Student: What does the starting design look like, and how does it sit? It is a 75-residue minibinder against a YCII-related domain-containing protein from Bacillaceae.

The target sequence is: MNKFVVFLKGKRNGKLDSSLLARHIEHLRQLNRAGQMVIAGPLKNNEQAMIILNCNGIDEAIRLVEKDPFIKEKYYITYDINELIVANEENNWLMDNSQTKGNLVH

The starting binder is: LSLEDLYERAGESEEEYRRSGSDPIIRSVEPIEGEEEDEDDELPYRVRLELPRGRYAGVAVSREEADAYRELARQ

Modelled complex:
Amino acid sequence: MNKFVVFLKGKRNGKLDSSLLARHIEHLRQLNRAGQMVIAGPLKNNEQAMIILNCNGIDEAIRLVEKDPFIKEKYYITYDINELIVANEENNWLMDNSQTKGNLVH
Amino acid sequence: LSLEDLYERAGESEEEYRRSGSDPIIRSVEPIEGEEEDEDDELPYRVRLELPRGRYAGVAVSREEADAYRELARQ
């Protein structure tokens, strides 16, 4: 299981009604029950939302995002996905990670 | 319509596109499920793309835009 950071972008004002919201919430509940979502929410700018998915690869992440009623019905017209390299105590906050080493200055 | 325009549609700036040194890759251009038969739908297609440095995006587009991006993908 890998983690994918998703941003929903291009919000269309006037396209959210209570029915669409309810279907989006049910989508989030299904992700949560399946262990496929870490956390989700709108950003304070009121223009974007963020979702962290927990799934097996980018193809599954795309499939899960595209099932979101907010994406299907184009409340948000754009999504982007980037895989998260998790930093934690077990991996020493990525100190020896190859990306980290490549970014270090000498 | 250009690959730069597509990059911008994915939410990136023109300046970032120029600095990246790489074009986005169009993975597919397909109808959004249940949308292609609705003549009033402005954005019935989705372009799926790979961005530089391992990012992925999907953008809802018009029928005319979808046709243009299919042609670009063939080149």
């Amino acid at each position: 299981m890998n983690k994918f950071v998703v941003f929903l972008k291009g919000k269309r004002n006037g396209k959210l009604d209570s029915s669409l919201l309810a279907r989006h919430i049910e989508h989030l509940r299904q992700l949560n029950r399946a262990g496929q979502m870490v956390i989700a929410g709108p950003l304070k700018n009121n223009e974007q939302a963020m979702i962290i998915l927990n799934c097996n690869g980018i193809d599954e992440a795309i499939r899960l995002v595209e099932k979101d009623p907010f994406i299907k019905e184009k409340y948000y017209i754009t999504y982007d996905i980037n895989e998260l390299i998790v930093a934690n105590e077990e991996n020493n906050w990525l100190m020896d990670n190859s990306q980290t080493k490549g970014n270090l200055v000498h | 319509l250009s690959l730069e325009d597509l990059y911008e549609r994915a939410g990136e700036s023109e300046e970032e596109y120029r600095r990246s040194g790489s074009d986005p890759i169009i993975r597919s251009v397909e109808p959004i499920e249940g949308e292609e038969e609705d003549e009033d739908d402005e954005l019935p297609y989705r372009v799926r793309l790979e961005l530089p440095r391992g990012r992925y995006a999907g953008v809802a587009v018009s029928r005319e835009e979808a046709d243009a991006y299919r042609e670009l993908a063939r080149q």

Tutor: Every structure and outcome here is computed, with no binding measurements behind it. The binder's third strand pairs with a target strand: binder Y56, G58 and A60 form backbone hydrogen bonds with target I81, Y79 and I77, respectively. Binder R46 and R48, on the second strand, form salt bridges with target E66, and a binder loop lies against target K74.

Student: The first variant is Y56→R. Besides its strand pairing, that tyrosine rests against target I58.

Tutor: It is predicted to be tolerated, with no real gain, so the starting design remains the current lead. Arginine keeps both contacts, reaches target I62 and forms a salt bridge with target D59. Binder R27 loses its own bridge to D59, so one pairing may simply replace another.

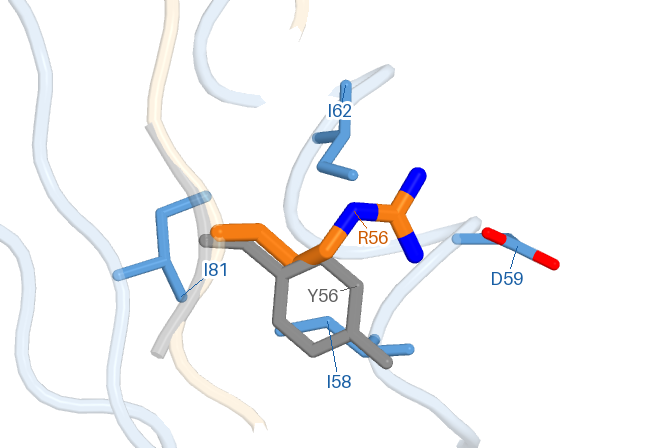
Binder Y56→R near target I58, D59, I62 and I81, with the old side chain gray, the new one orange and target residues blue. Only one of the repeated predictions is pictured each time, with dashes for its possible hydrogen bonds; the text goes by what most predictions agree on, which may be fewer bonds.

Student: What about A10→N/A60→V? Helical A10 grazes target K9, T78 and D80, while A60 pairs with target I77 and nestles against it and K74.

Tutor: The variant is level with the current lead. N10 hydrogen-bonds to target K9 and D80, but V60 retains only its packing against I77, and binder R9 loses its hydrogen bond to target T78. Gains and losses may cancel.

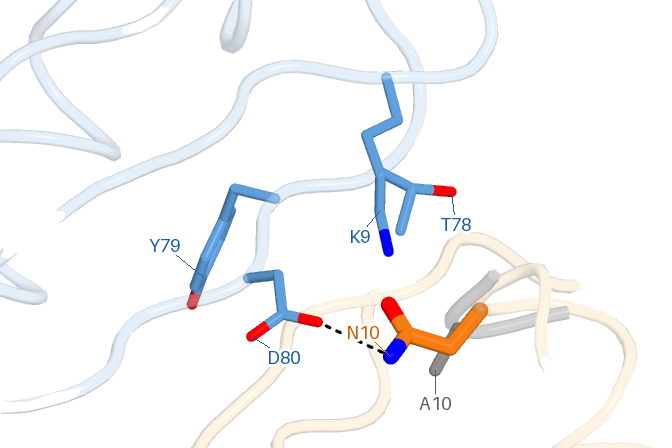
Binder A10→N beside target K9, T78, Y79 and D80.

Student: And G58→Y? The glycine's backbone pairs with target Y79.

Tutor: That is predicted to be severely damaging. The binder has no reliable placement, so there are no new contacts to describe. A ring here probably holds the paired strands apart.

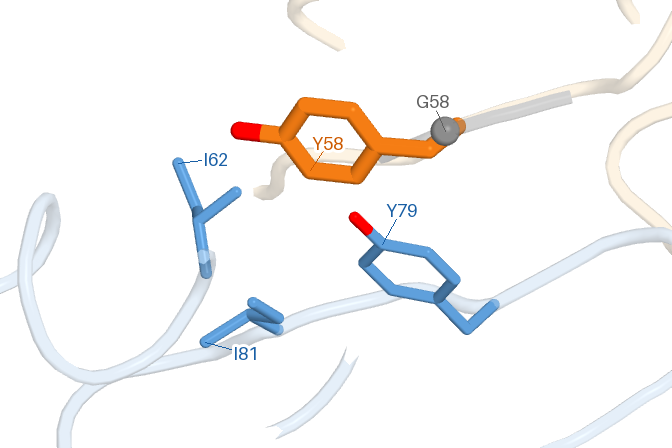
Binder G58→Y with target I62, Y79 and I81.

Student: Suppose we take E35→R/Y56→R. Loop residue E35 only brushes target K72 and K74, and Y56 lies on target I58.

Tutor: Predicted binding is about the same. R35 forms a salt bridge with target E73 but sits near the positive K74, which may offset it. R56 again takes target D59 from binder R27.

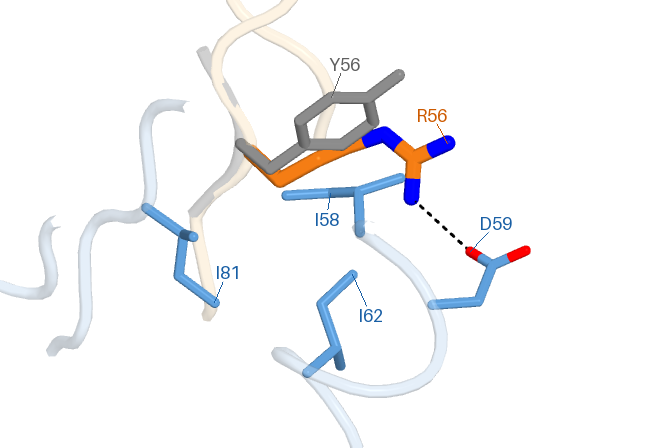
Binder Y56→R among target I58, D59, I62 and I81.

Student: How does Y56→R/A57→R fare? Y56 contacts target I58 and I81, and A57 leans on target D80.

Tutor: It is neither superior nor inferior by the score. R56 behaves as before, while R57 bridges to D80 and lies along target T78. However, R57 approaches the positive target K9, and binder R9 and R27 lose their bonds, which may explain the draw.

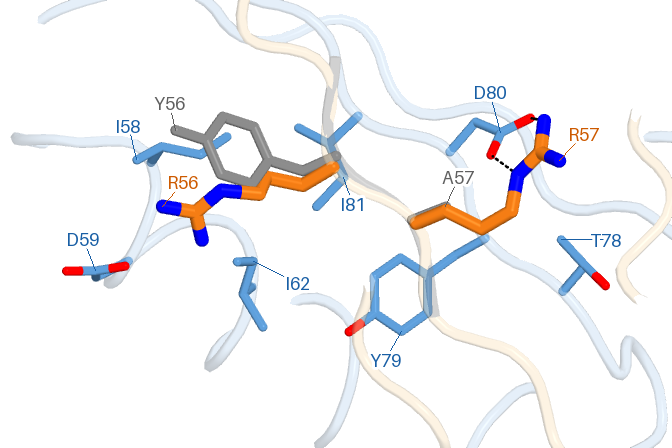
Binder Y56→R/A57→R with target I58, D59, I62, T78, Y79, D80 and I81.

Student: Next is E12→D/G58→K. E12 lightly touches target K9, and G58 bonds to target Y79.

Tutor: This is a far poorer predicted binder, with no dependable docking arrangement. The mutations are not separated, but the tyrosine result makes position 58 the likelier cause.

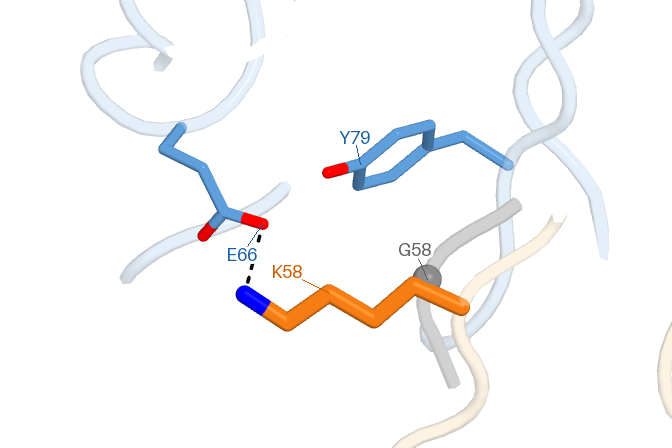
Binder G58→K near target E66 and Y79.

Student: What happens with A10→E/G58→W? A10 skims target K9, T78 and D80, and G58 pairs with target Y79.

Tutor: It is expected to be a much weaker binder, and its position on the target is uncertain. Tryptophan plausibly crowds the strand pairing, though a contribution from E10 cannot be excluded.

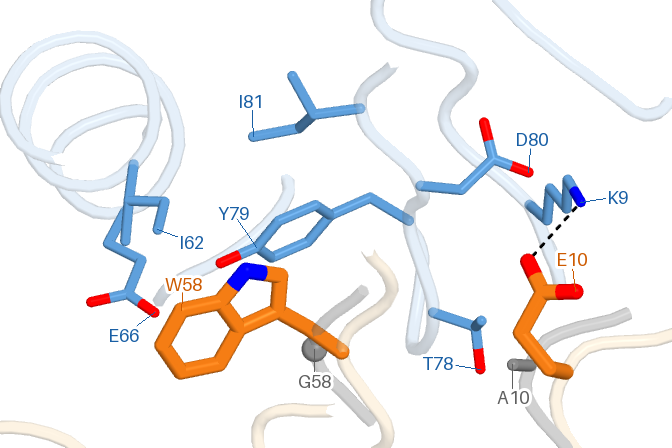
Binder A10→E/G58→W with target K9, I62, E66, T78, Y79, D80 and I81.

Student: And E33→A, where the loop glutamate just grazes target K72?

Tutor: The mutation is predicted to be neutral. Alanine makes no lasting contact, which suggests the glutamate contributes little.

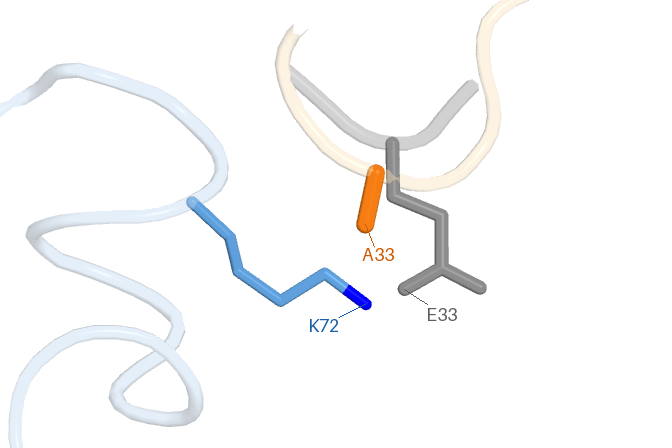
Binder E33→A and target K72.

Student: What about G58→V, at the glycine facing target Y79?

Tutor: It is far inferior by the score, again without a trustworthy bound structure. Aromatic, charged and small branched replacements all share this result, so the likely problem is lack of room for a side chain.

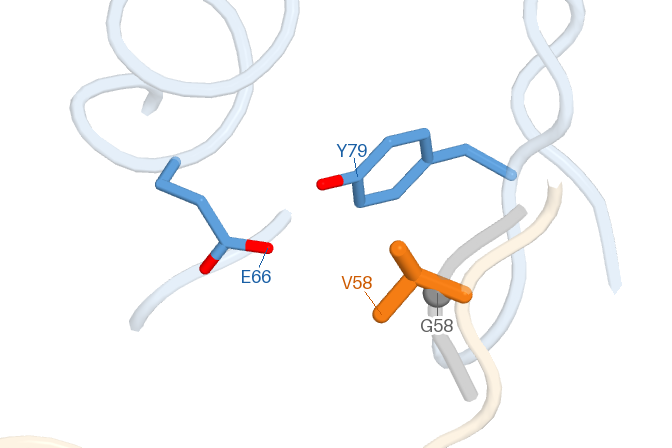
Binder G58→V beside target E66 and Y79.

Student: Consider L43→R/V59→S. Loop residue L43 lies against target I77 and makes a backbone hydrogen bond to target K74. V59 has only faint contact with target I77 and T78.

Tutor: The pair is predicted to be tolerated, without displacing the current lead. R43 keeps both contacts, presumably because its long hydrocarbon stem can stand in for leucine. S59 hydrogen-bonds to T78, while binder R9 loses its bond there.

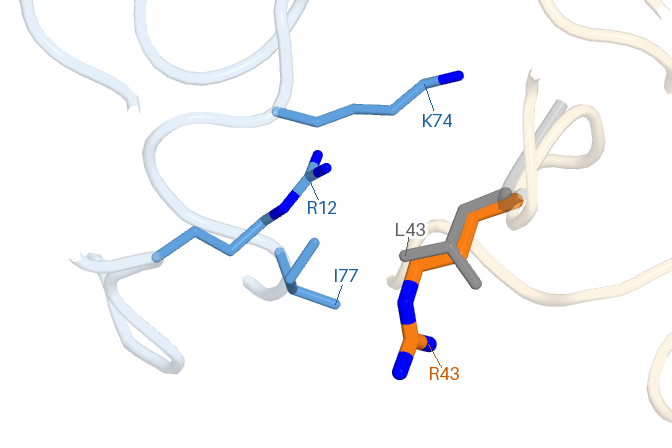
Binder L43→R with target R12, K74 and I77.

Student: What does E35→L do? The glutamate sits at the fringe of target K72 and K74.

Tutor: Predicted binding hardly changes. Leucine only skims target K72 and E73, apparently finding no hydrophobic patch to settle on.

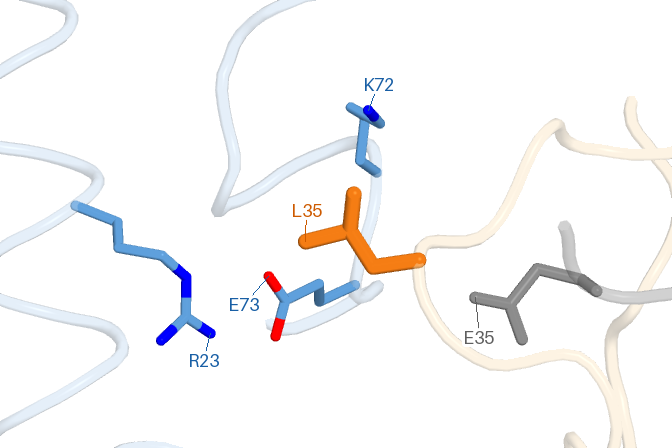
Binder E35→L near target R23, K72 and E73, with the old binder laid onto the new pose.

Student: And G34→S? That loop glycine has no persistent contact with the target.

Tutor: It is predicted to be advantageous and becomes the current lead. S34 hydrogen-bonds to target E73. Binder E35 gains a salt bridge with target K72 and a backbone hydrogen bond to E73, and binder E36 bridges to target R23, although binder R46 draws away from target E66. Serine probably steadies the flexible loop against the target.

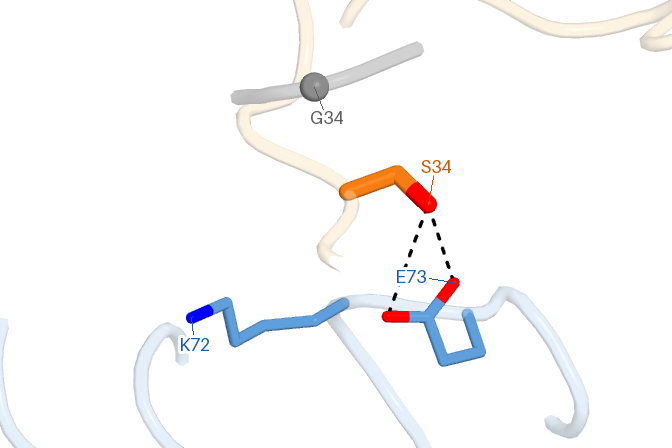
Binder G34→S with target K72 and E73, the old binder overlaid on the new pose.

Student: On that lead, what about S34→K/R46→Y? S34 bonds to target E73, while R46 bonds to the backbone of target I71 and rests on target Y79.

Tutor: The variant is a poorer predicted binder and is set aside. K34 bridges to E73 but lies near the positive target K74. Y46 keeps the arginine's contacts and adds packing against I71 and K74. Binder E35 and E36 lose their bridges to target K72 and R23, so a disturbed loop may be responsible, though neither mutation can be singled out.

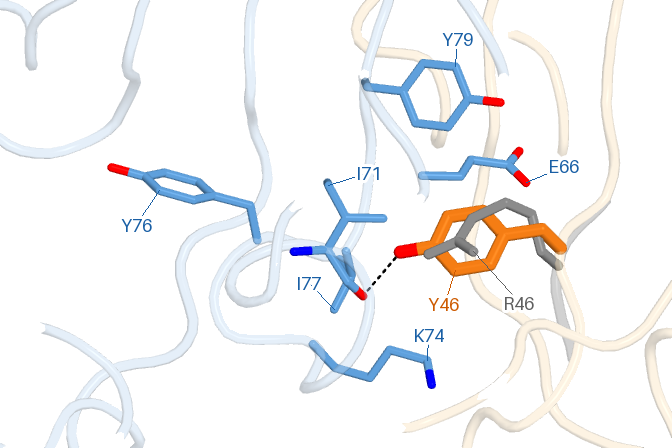
Binder R46→Y among target E66, I71, K74, Y76, I77 and Y79.

Student: How about E36→I/P44→Q? E36 bridges to target R23 but also presses against the negative target E73. P44, on the second strand, scarcely meets target K74.

Tutor: This is expected to be a stronger binder, and it is now the current lead, with S34 retained. I36 lies against E73 and hydrogen-bonds to it through the backbone. Binder E35 takes over the bridge to R23, though it too comes near E73, and Q44 stays marginal. Replacing a repelling charge with a nonpolar side chain could explain the gain, but the mutations are not tested separately.

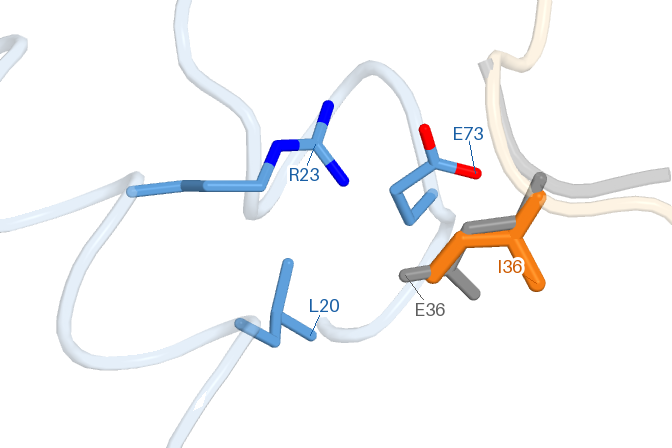
Binder E36→I beside target L20, R23 and E73.

Student: What of R48→I? The arginine forms a salt bridge with target E66.

Tutor: It is predicted to be damaging relative to the current lead. Isoleucine contacts target I62, and binder R46 picks up E66 but leaves target Y79. Binder L43 and A60 also lose packing against target R12 and K74, respectively. The hydrophobic contact apparently cannot replace the original charge pair.

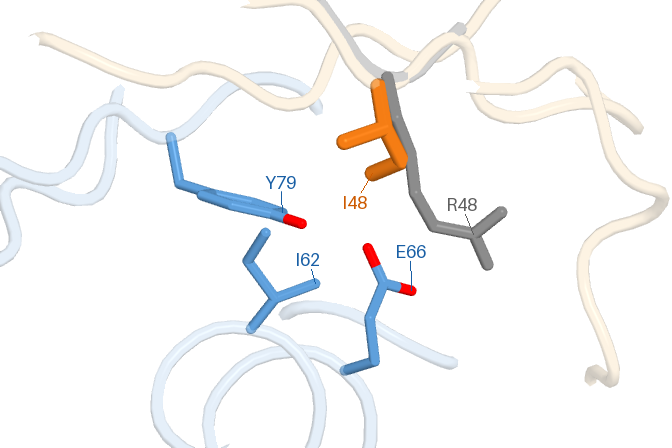
Binder R48→I with target I62, E66 and Y79.

Student: And R46→K/R48→Q? In the current lead, R46 bonds to the backbones of target I71 and I77 and lies on target Y79, while R48 pairs with target E66.

Tutor: It is inferior by the score. K46 only brushes its neighbors, and Q48 makes a hydrogen bond to E66 in place of the salt bridge. Lysine lacks arginine's broad hydrogen-bonding group and glutamine lacks its charge, so either could contribute.

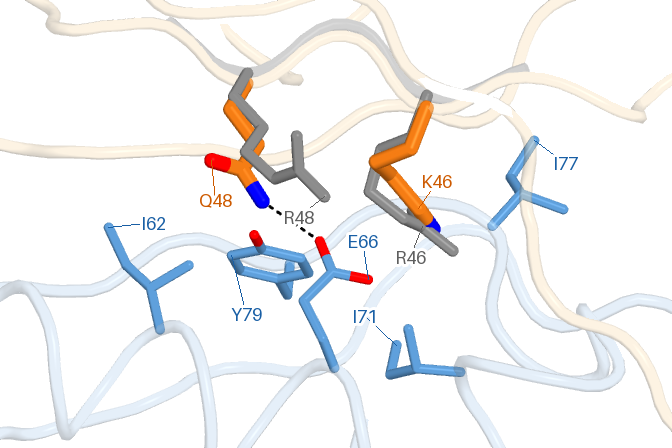
Binder R46→K/R48→Q with target I62, E66, I71, I77 and Y79.

Student: What happens with I32→D/S34→N? I32 sits against target K74, and S34 hydrogen-bonds to target E73.

Tutor: The result is expected to be a weaker binder, so the current lead stands. D32 adds a salt bridge with K74, but N34 switches to the backbone of target K72, and binder E35 loses its hold on target R23 and its bond to E73. The shifted loop seems to cost more than the bridge provides, whichever mutation moves it.

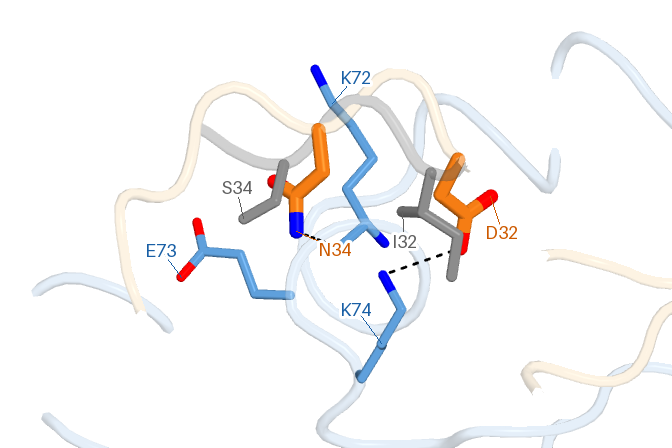
Binder I32→D/S34→N near target K72, E73 and K74.

Student: Which design is best overall?

Tutor: The one carrying G34→S/E36→I/P44→Q. It is a better predicted binder than the start, and its interface is modelled with confidence.

Its sequence is: LSLEDLYERAGESEEEYRRSGSDPIIRSVEPIESEIEDEDDELQYRVRLELPRGRYAGVAVSREEADAYRELARQ

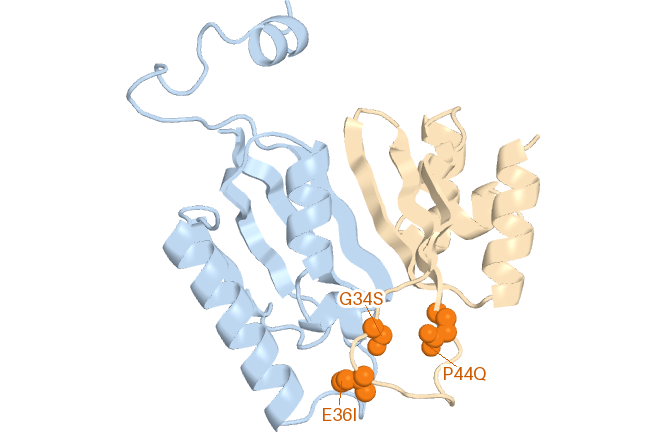
The whole final complex, with the target pale blue, the binder pale orange and side chains that differ from the start as orange spheres.

Student: So what does this target want from a binder?

Tutor: The predictions favor a strand whose positions 56, 58 and 60 pair with target I81, Y79 and I77, with glycine at 58. Position 56 accepts tyrosine or arginine. They also favor arginine at 48 for target E66, and probably at 46 for the target backbone, although 46 changes only alongside other mutations.

In the binder's loop, they favor serine at 34 to bond with target E73, and isoleucine at 36, at least together with Q44. Binder E35 then pairs with target R23 and K72, while I32 and L43 supply nonpolar contact with target K74 and I77.

The predictions argue against filling position 58, removing the charge at 48, or loosening the loop's hold around target E73. Extra salt bridges bring no predicted gain in these variants when they displace an existing one or put like charges together.